# Nanobody variants against a DUF2383 domain-containing protein

The target was a DUF2383 domain-containing protein from Siphonobacter.

Target sequence: MATEMENLIDQLDLLVKINIDRTNGYTVAARDVEDPQLKVLFEKLGKESEDFAEDLGEVLKKYKQTPPETGTTAARFHQFWIDIKEKLLGKDRDAILSSCEAGDETALATYTEALAHDKIQTLPGLQVLLEGQQTIIAQDLLLIQSLRKEEKNISQA

Starting nanobody, numbered sequentially along the chain: QLQLVESGGGLVQAGGSLRLSCTASGFKSVMGWFRQGPGKEREFVASIIWFDGNTNYADSVKGRFTISRDNAKNTLYLQMNSLKSEDTAVYYCAAILVGDNPDTTDEDEYDYWGKGTRVTVSS

Predicted complex (target, then binder):
Amino acid sequence: MATEMENLIDQLDLLVKINIDRTNGYTVAARDVEDPQLKVLFEKLGKESEDFAEDLGEVLKKYKQTPPETGTTAARFHQFWIDIKEKLLGKDRDAILSSCEAGDETALATYTEALAHDKIQTLPGLQVLLEGQQTIIAQDLLLIQSLRKEEKNISQA
Amino acid sequence: QLQLVESGGGLVQAGGSLRLSCTASGFKSVMGWFRQGPGKEREFVASIIWFDGNTNYADSVKGRFTISRDNAKNTLYLQMNSLKSEDTAVYYCAAILVGDNPDTTDEDEYDYWGKGTRVTVSS
């Protein structure tokens, strides 16, 4: 029991860090992107992750843990957000959206790992919270993917 | 984070009615109303499980108050009928973010709180 709960808490901690990375990535992207439609979208997605990180932090506090205030240090979780500044400088819309897609895919996979813990089955409130956040990010990913298809169509016109 | 904004408080005559509202954008599993009368401790009034609509009421308000929610508007309501002078209080909206089998009458279970709205029942 305590070991299973400790492993789940570690996974929640990672989810907070991933959402901080996503917040920071989308905030930078929103500030620097030229397309007003993308700017509005990226502002929404950054705020969304900020809210997710805060809610998960409140869960950690309820489990008597100190929530992280900074993102991940492991490159495999946030490298695409680090590179987004360079892609913004190059003004390649599809490269920017590709980084967003990779970031959202990493976030979704991290939620899947958290939801795979057997301990979550005894915590239906937490399970519903995580499933809800995952569903919203999945919808975001679909929108990013559709914008990449539109970009390719516009470029060919 | 979850921001709770109450409205609808005011002065009303005994026997009258009043409807309180609370907007609450974001995830929550339970919402409730608490009140604090003059010189009294804050006490439970009513709660609702957000997803299934299951309600709970303090004995002192059963049959007179109705808690409800509108998920599309992210709004919690408290319809207060047959008001009595004893109902005079500051009414607080509150939310439980997650809770597995929570005691919804226990204010310590609630993670987020509004600033309150004053209800005064005159005779």

All structures and effects on binding were predicted computationally, and none was measured.

## I96P

I96P was predicted to be detrimental to binding relative to the starting design, which remained the parent sequence. Binder I96 had only grazed target K62, and the mutant could not be placed reliably on the target. With so little contact to lose, proline may have acted by distorting the backbone leading into the binding loop.

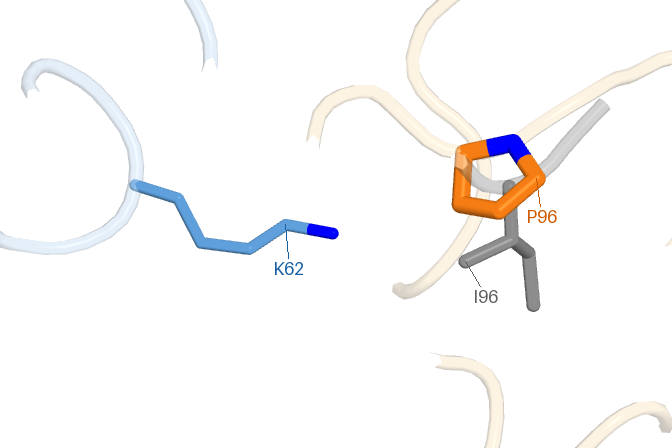
I96P overlaid on the parent's pose near target K62, with the old side chain gray, the new one orange and target residues blue. Only one of the repeated predictions is pictured each time, with dashes for its possible hydrogen bonds; the discussion ignores those that don't recur across predictions.

## F51N, L97W and D100Y

For the F51N, L97W and D100Y mutant, binding was expected to be weaker than the parent's. Binder L97 had rested against target D55, while binder D100 had met target L123 and P124 and hydrogen-bonded to the G125 backbone. Binder F51 had no consistent contact. No dependable pose emerged; the two new aromatic rings may have crowded the interface, but no edit was isolated.

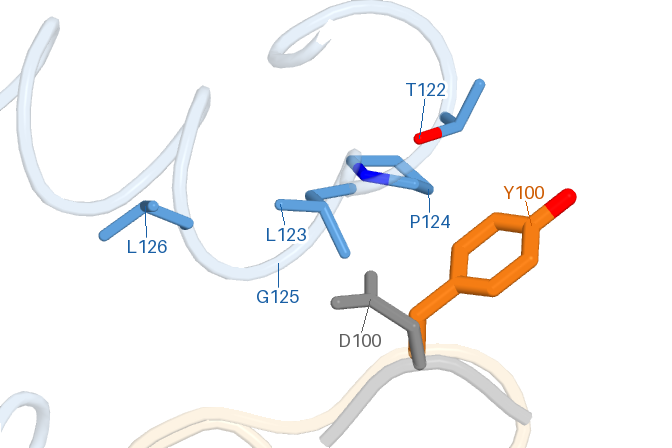
D100Y overlaid on the parent's pose beside target T122 through L126.

## F51R and D52N

Together, F51R and D52N were predicted to disfavor complex formation. Neither binder position had engaged the target consistently in the parent, and the mutant's placement was uncertain. The pair made the binder more positive, but the contacts did not explain the result.

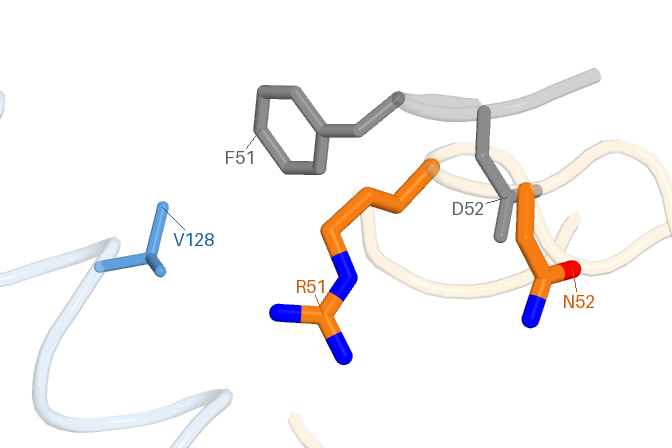
F51R and D52N, shown with target V128.

## D52N and L97P

D52N with L97P was modelled as harmful to binding relative to the parent sequence. Binder D52 had no regular partner, whereas binder L97 had lain against target D55. The mutant had no convincing pose. Proline could have removed that packing and constrained the loop, though its effect was not separated from that of D52N.

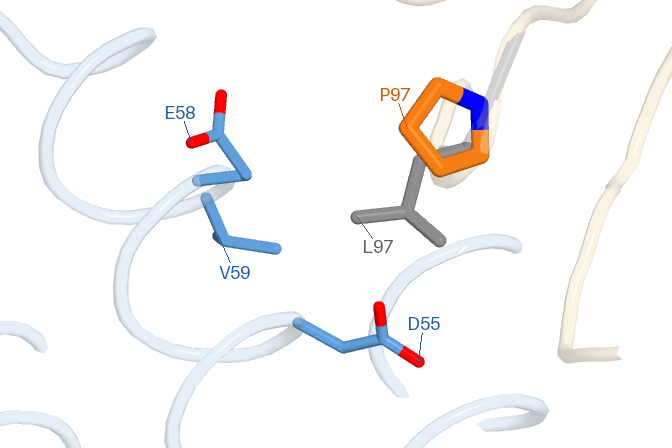
L97P overlaid on the parent's pose near target D55, E58 and V59.

## F27H, F51Y and D100E

With F27H, F51Y and D100E, binding was expected to be stronger than the parent's, and this mutant became the parent sequence. Binder H27 kept the phenylalanine's contacts with target V128 and L129, and binder Y51 still had no stable partner. Binder E100 kept target L123, gave up P124, and hydrogen-bonded to the backbone of L126 as well as G125. Elsewhere, binder Q1 lost contact with target D51.

Backbone NH groups at the start of a helix suit a carboxylate, and the longer glutamate may have reached them better. The gain nevertheless belonged to the three edits together.

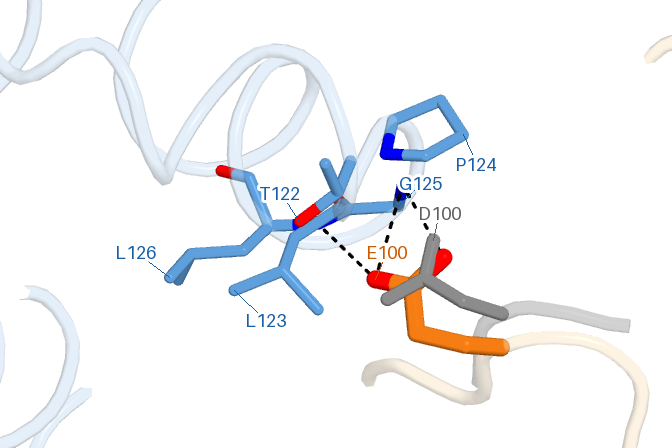
D100E beside target T122, L123, P124, G125 and L126.

## V98I, D103S and T105F

V98I, D103S and T105F were computed to disfavor complex formation relative to the new parent. Binder V98 had nestled among target V59, G125, L126 and L129, with a backbone hydrogen bond to K62. Binder D103 and T105 had made no lasting contact. The mutant could not be positioned with confidence. Isoleucine may have been too large, although the other edits could also have changed the loop.

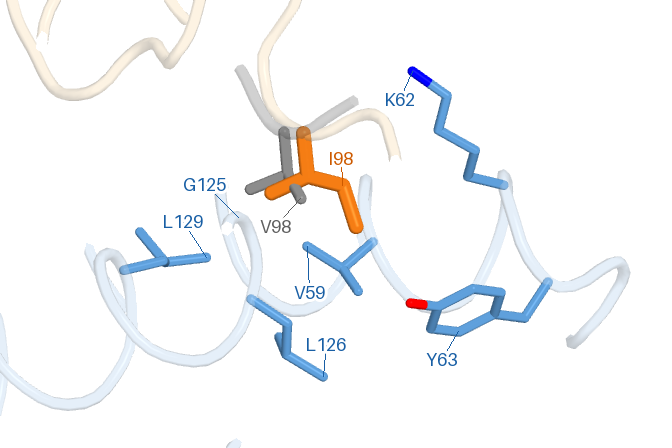
V98I among target V59, K62, Y63, G125, L126 and L129.

## V98A and E100L

V98A with E100L was predicted to be highly detrimental to binding relative to the parent sequence. No reliable pose was found. Alanine offered less surface to the hydrophobic patch around target V59 and L129, and a leucine side chain could not make the glutamate's hydrogen bonds to target G125 and L126. Either loss might have accounted for the decline.

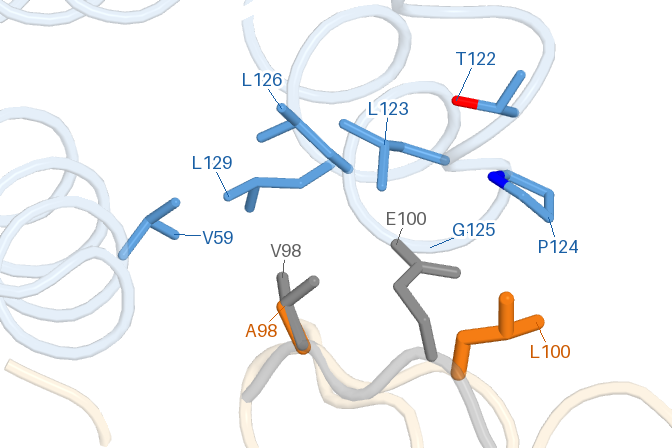
V98A and E100L overlaid on the parent's pose near target V59, T122 through L126, and L129.

## V98I, E100R and Y112E

For the V98I, E100R and Y112E mutant, binding was expected to be far weaker than the parent's. Binder Y112 had hydrogen-bonded to target D55 and leaned on E58, so a glutamate there risked repulsion from both. Arginine at binder position 100 put a hydrogen-bond donor where an acceptor had met the target backbone, and isoleucine again enlarged binder position 98. Without a trustworthy pose, these remained possible causes only.

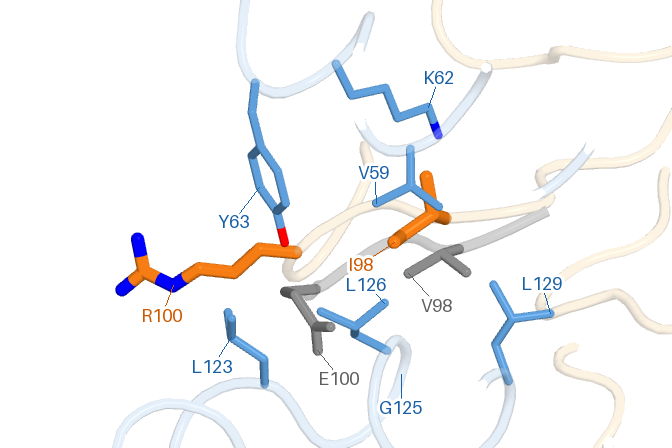
V98I and E100R overlaid on the parent's pose near target V59, K62, Y63, L123, G125, L126 and L129.

## N101T

N101T was predicted to strongly disfavor complex formation. Binder N101 had no persistent target contact, and the mutant's pose was unresolved, so contacts offered no explanation. Asparagine adopts backbone shapes that beta-branched threonine tolerates poorly, and it may have helped position neighboring binder E100.

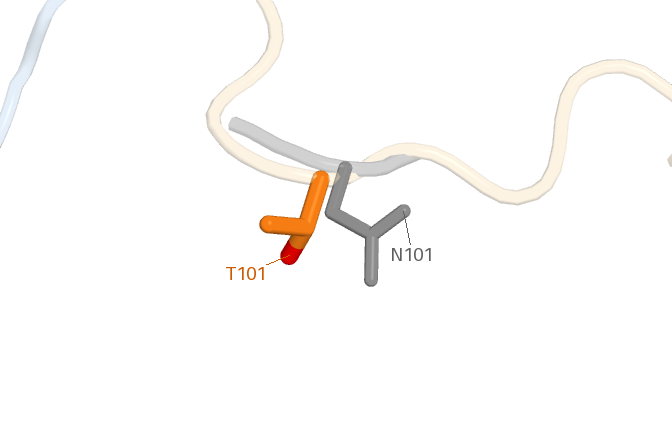
N101T, with no target residue close enough to be drawn.

## Y112H

Y112H was modelled as beneficial for binding relative to the parent sequence and was carried forward. The tyrosine had hydrogen-bonded to target D55 and packed against E58. The histidine instead hydrogen-bonded to target E58, which also gained a contact with binder L97. A smaller ring that could still donate a hydrogen bond apparently suited this acidic stretch of helix.

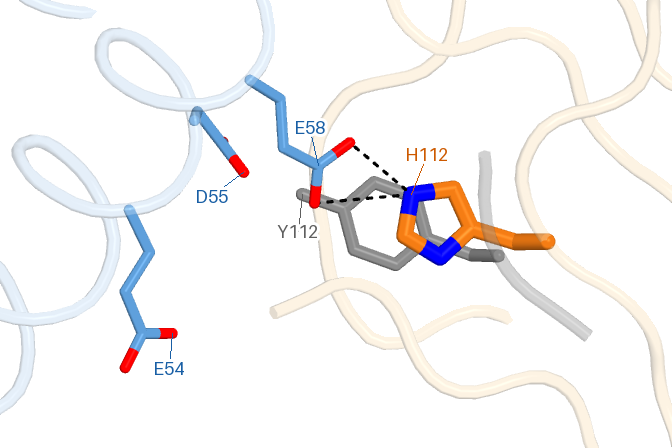
Y112H beside target E54, D55 and E58.

## H27F and V98I

With H27F and V98I, binding was expected to be much weaker than that of the updated parent. Binder F27 touched target V128 and L129, as the histidine had. Binder I98 retained target V59, G125 and the backbone hydrogen bond to K62, but exchanged packing against L129 for packing against K62. Binder Q1 also lost its backbone hydrogen bond to target E54. The extra carbon may have spoiled a close fit, though V98I was not tested alone.

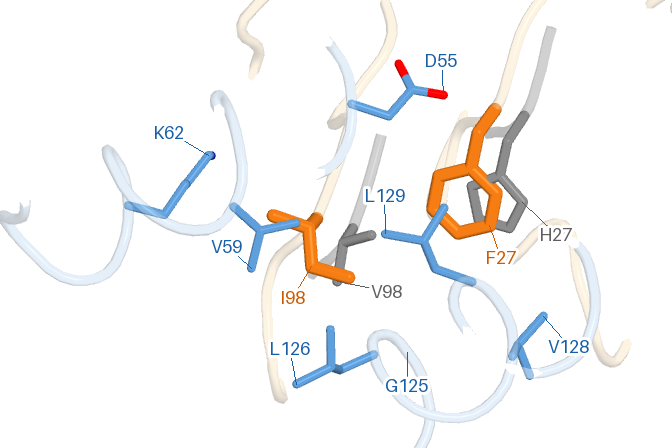
H27F and V98I with target D55, V59, K62, G125, L126, V128 and L129.

## E100F

E100F was computed to disfavor complex formation by a wide margin. The glutamate had lain against target L123 and hydrogen-bonded to the backbone of G125 and L126, and the mutant yielded no credible pose. Phenylalanine could offer packing but no side-chain hydrogen bonds, so this lone edit suggested that the site needed a polar acceptor more than hydrophobic bulk.

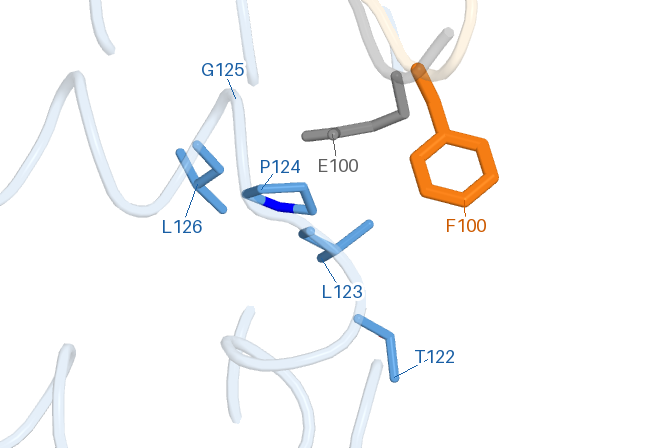
E100F overlaid on the parent's pose beside target T122 through L126.

## H27F and S29E

H27F with S29E was predicted to benefit binding relative to the parent sequence, and both edits were kept. The pose shifted. Where the histidine had met target V128 and L129, binder F27 met target D55, G125 and L129. Binder E29 settled against target G125, whereas the serine had no consistent partner.

Binder L97 moved from target D55 to V59, binder V98 traded target G125 and L129 for Y63, and binder E100 gained a salt bridge with target K119. Since H27F had fared badly alongside V98I, its value may have depended on its companion edit and the new pose.

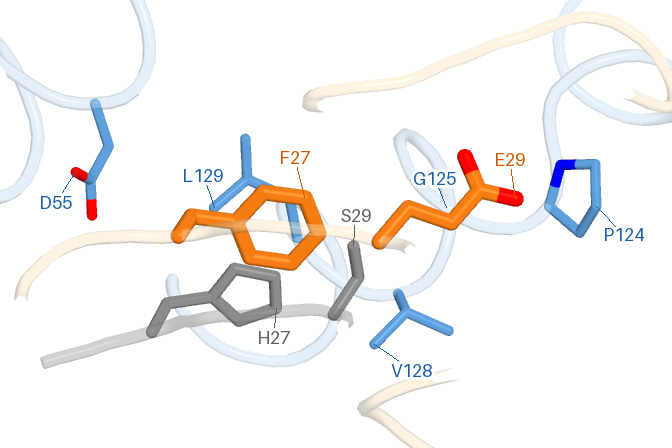
H27F and S29E with target D55, P124, G125, V128 and L129.

## D111G

For the D111G mutant, binding was expected to be far weaker than the new parent's. Binder D111 had packed against target K62 and formed a salt bridge with it, and glycine kept neither interaction. New contacts from binder Y51 to target G125 and from binder V98 to target K62 did not compensate. The charge pair was probably an anchor, although glycine may also have loosened the loop.

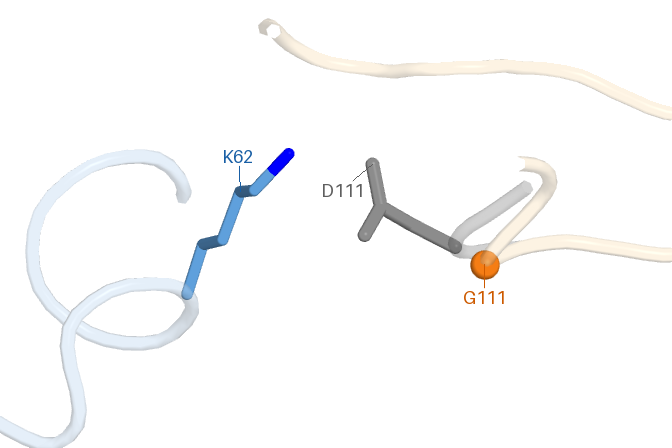
D111G beside target K62.

## G26P, F27S and Y51R

G26P, F27S and Y51R were predicted to work heavily against complex formation. Binder G26 had just brushed target D55, binder F27 had covered target D55, G125 and L129, and binder Y51 had by now come to rest on target V128. The mutant had no well-defined placement. Lost aromatic packing and a stiffened backbone were both plausible causes and could not be told apart.

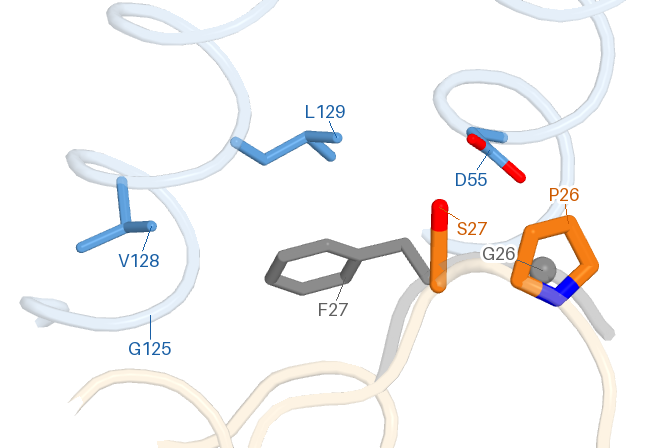
G26P and F27S overlaid on the parent's pose near target D55, G125, V128 and L129.

## E29N

E29N was modelled as very damaging to binding relative to the parent sequence. Binder E29 had sat against target G125, and the mutant could not be placed reliably. That modest contact did not readily explain so large a drop. Glutamate's reach or charge, which both asparagine and the earlier serine lacked, may have supported the shifted pose.

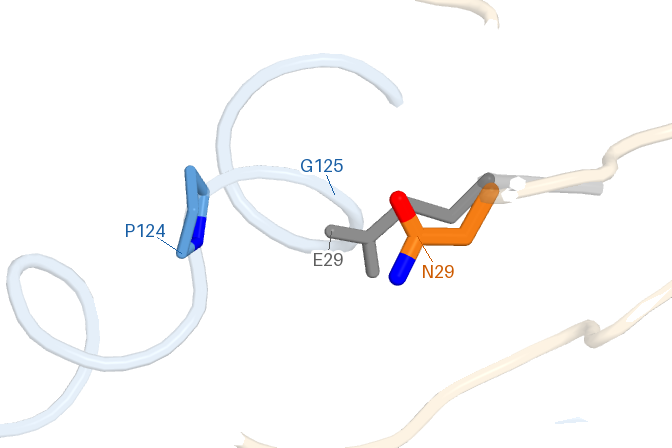
E29N beside target P124 and G125.

## F27Y

With F27Y, binding was expected to fall far below the parent's. Binder F27 had fitted against target D55, G125 and L129, and the mutant gave no dependable pose. Tyrosine added only a hydroxyl, which may have lacked room or been buried without a suitable hydrogen-bond partner.

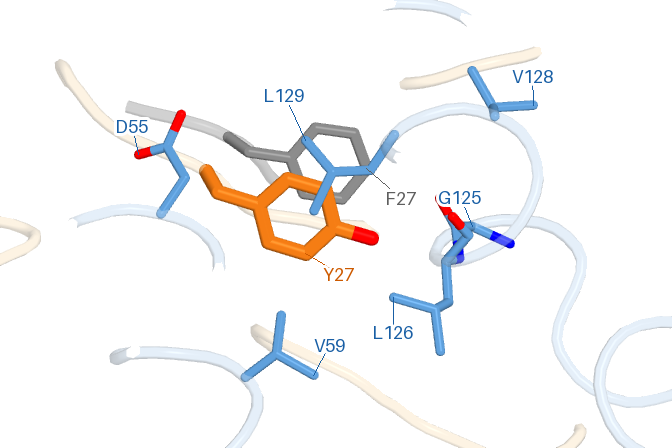
F27Y among target D55, V59, G125, L126, V128 and L129.

## The design with S29E, F51Y, D100E and Y112H

The best design overall was the H27F and S29E mutant. It differed from the start by S29E, F51Y, D100E and Y112H, since binder position 27 had returned to phenylalanine. Its predicted binding was far better than the starting design's, and its interface was modelled with moderate confidence.

Final sequence: QLQLVESGGGLVQAGGSLRLSCTASGFKEVMGWFRQGPGKEREFVASIIWYDGNTNYADSVKGRFTISRDNAKNTLYLQMNSLKSEDTAVYYCAAILVGENPDTTDEDEYDHWGKGTRVTVSS

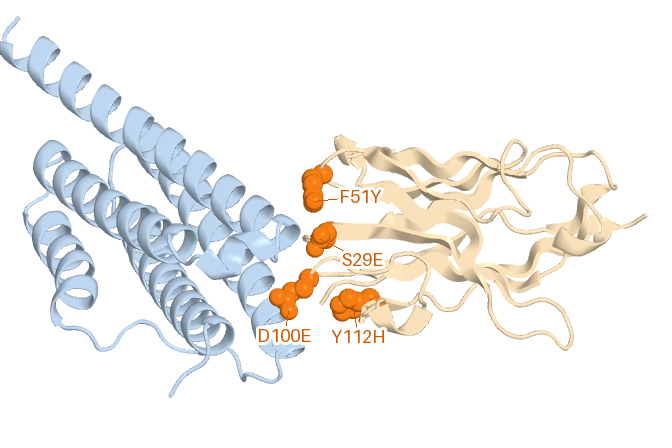
The whole final complex, with the target pale blue, the binder pale orange and the side chains that differ from the start as orange spheres.

## What the predictions favored

The predictions favored a close-fitting hydrophobic center flanked by acidic side chains. At the center, binder F27 lay against target D55, G125 and L129, binder L97 against target E58 and V59, and binder V98 against target V59, Y63 and L126, with a backbone hydrogen bond to K62. Binder Y51 added aromatic packing against target V128, although its contribution was never isolated.

Single edits supported each of the acidic residues. Binder D111 paired with target K62, binder E100 paired with target K119 while hydrogen-bonding to T122, and binder E29 rested on target G125. Histidine was preferred to tyrosine at binder position 112, near target E58, and asparagine to threonine at binder position 101, despite its lack of steady contact.

The clearest things to avoid were removing those acids, adding a hydroxyl to binder F27, and placing proline at binder position 96. Combined edits also argued, less directly, against proline or tryptophan at binder position 97, alanine or isoleucine in place of binder V98, and a negative charge at binder position 112.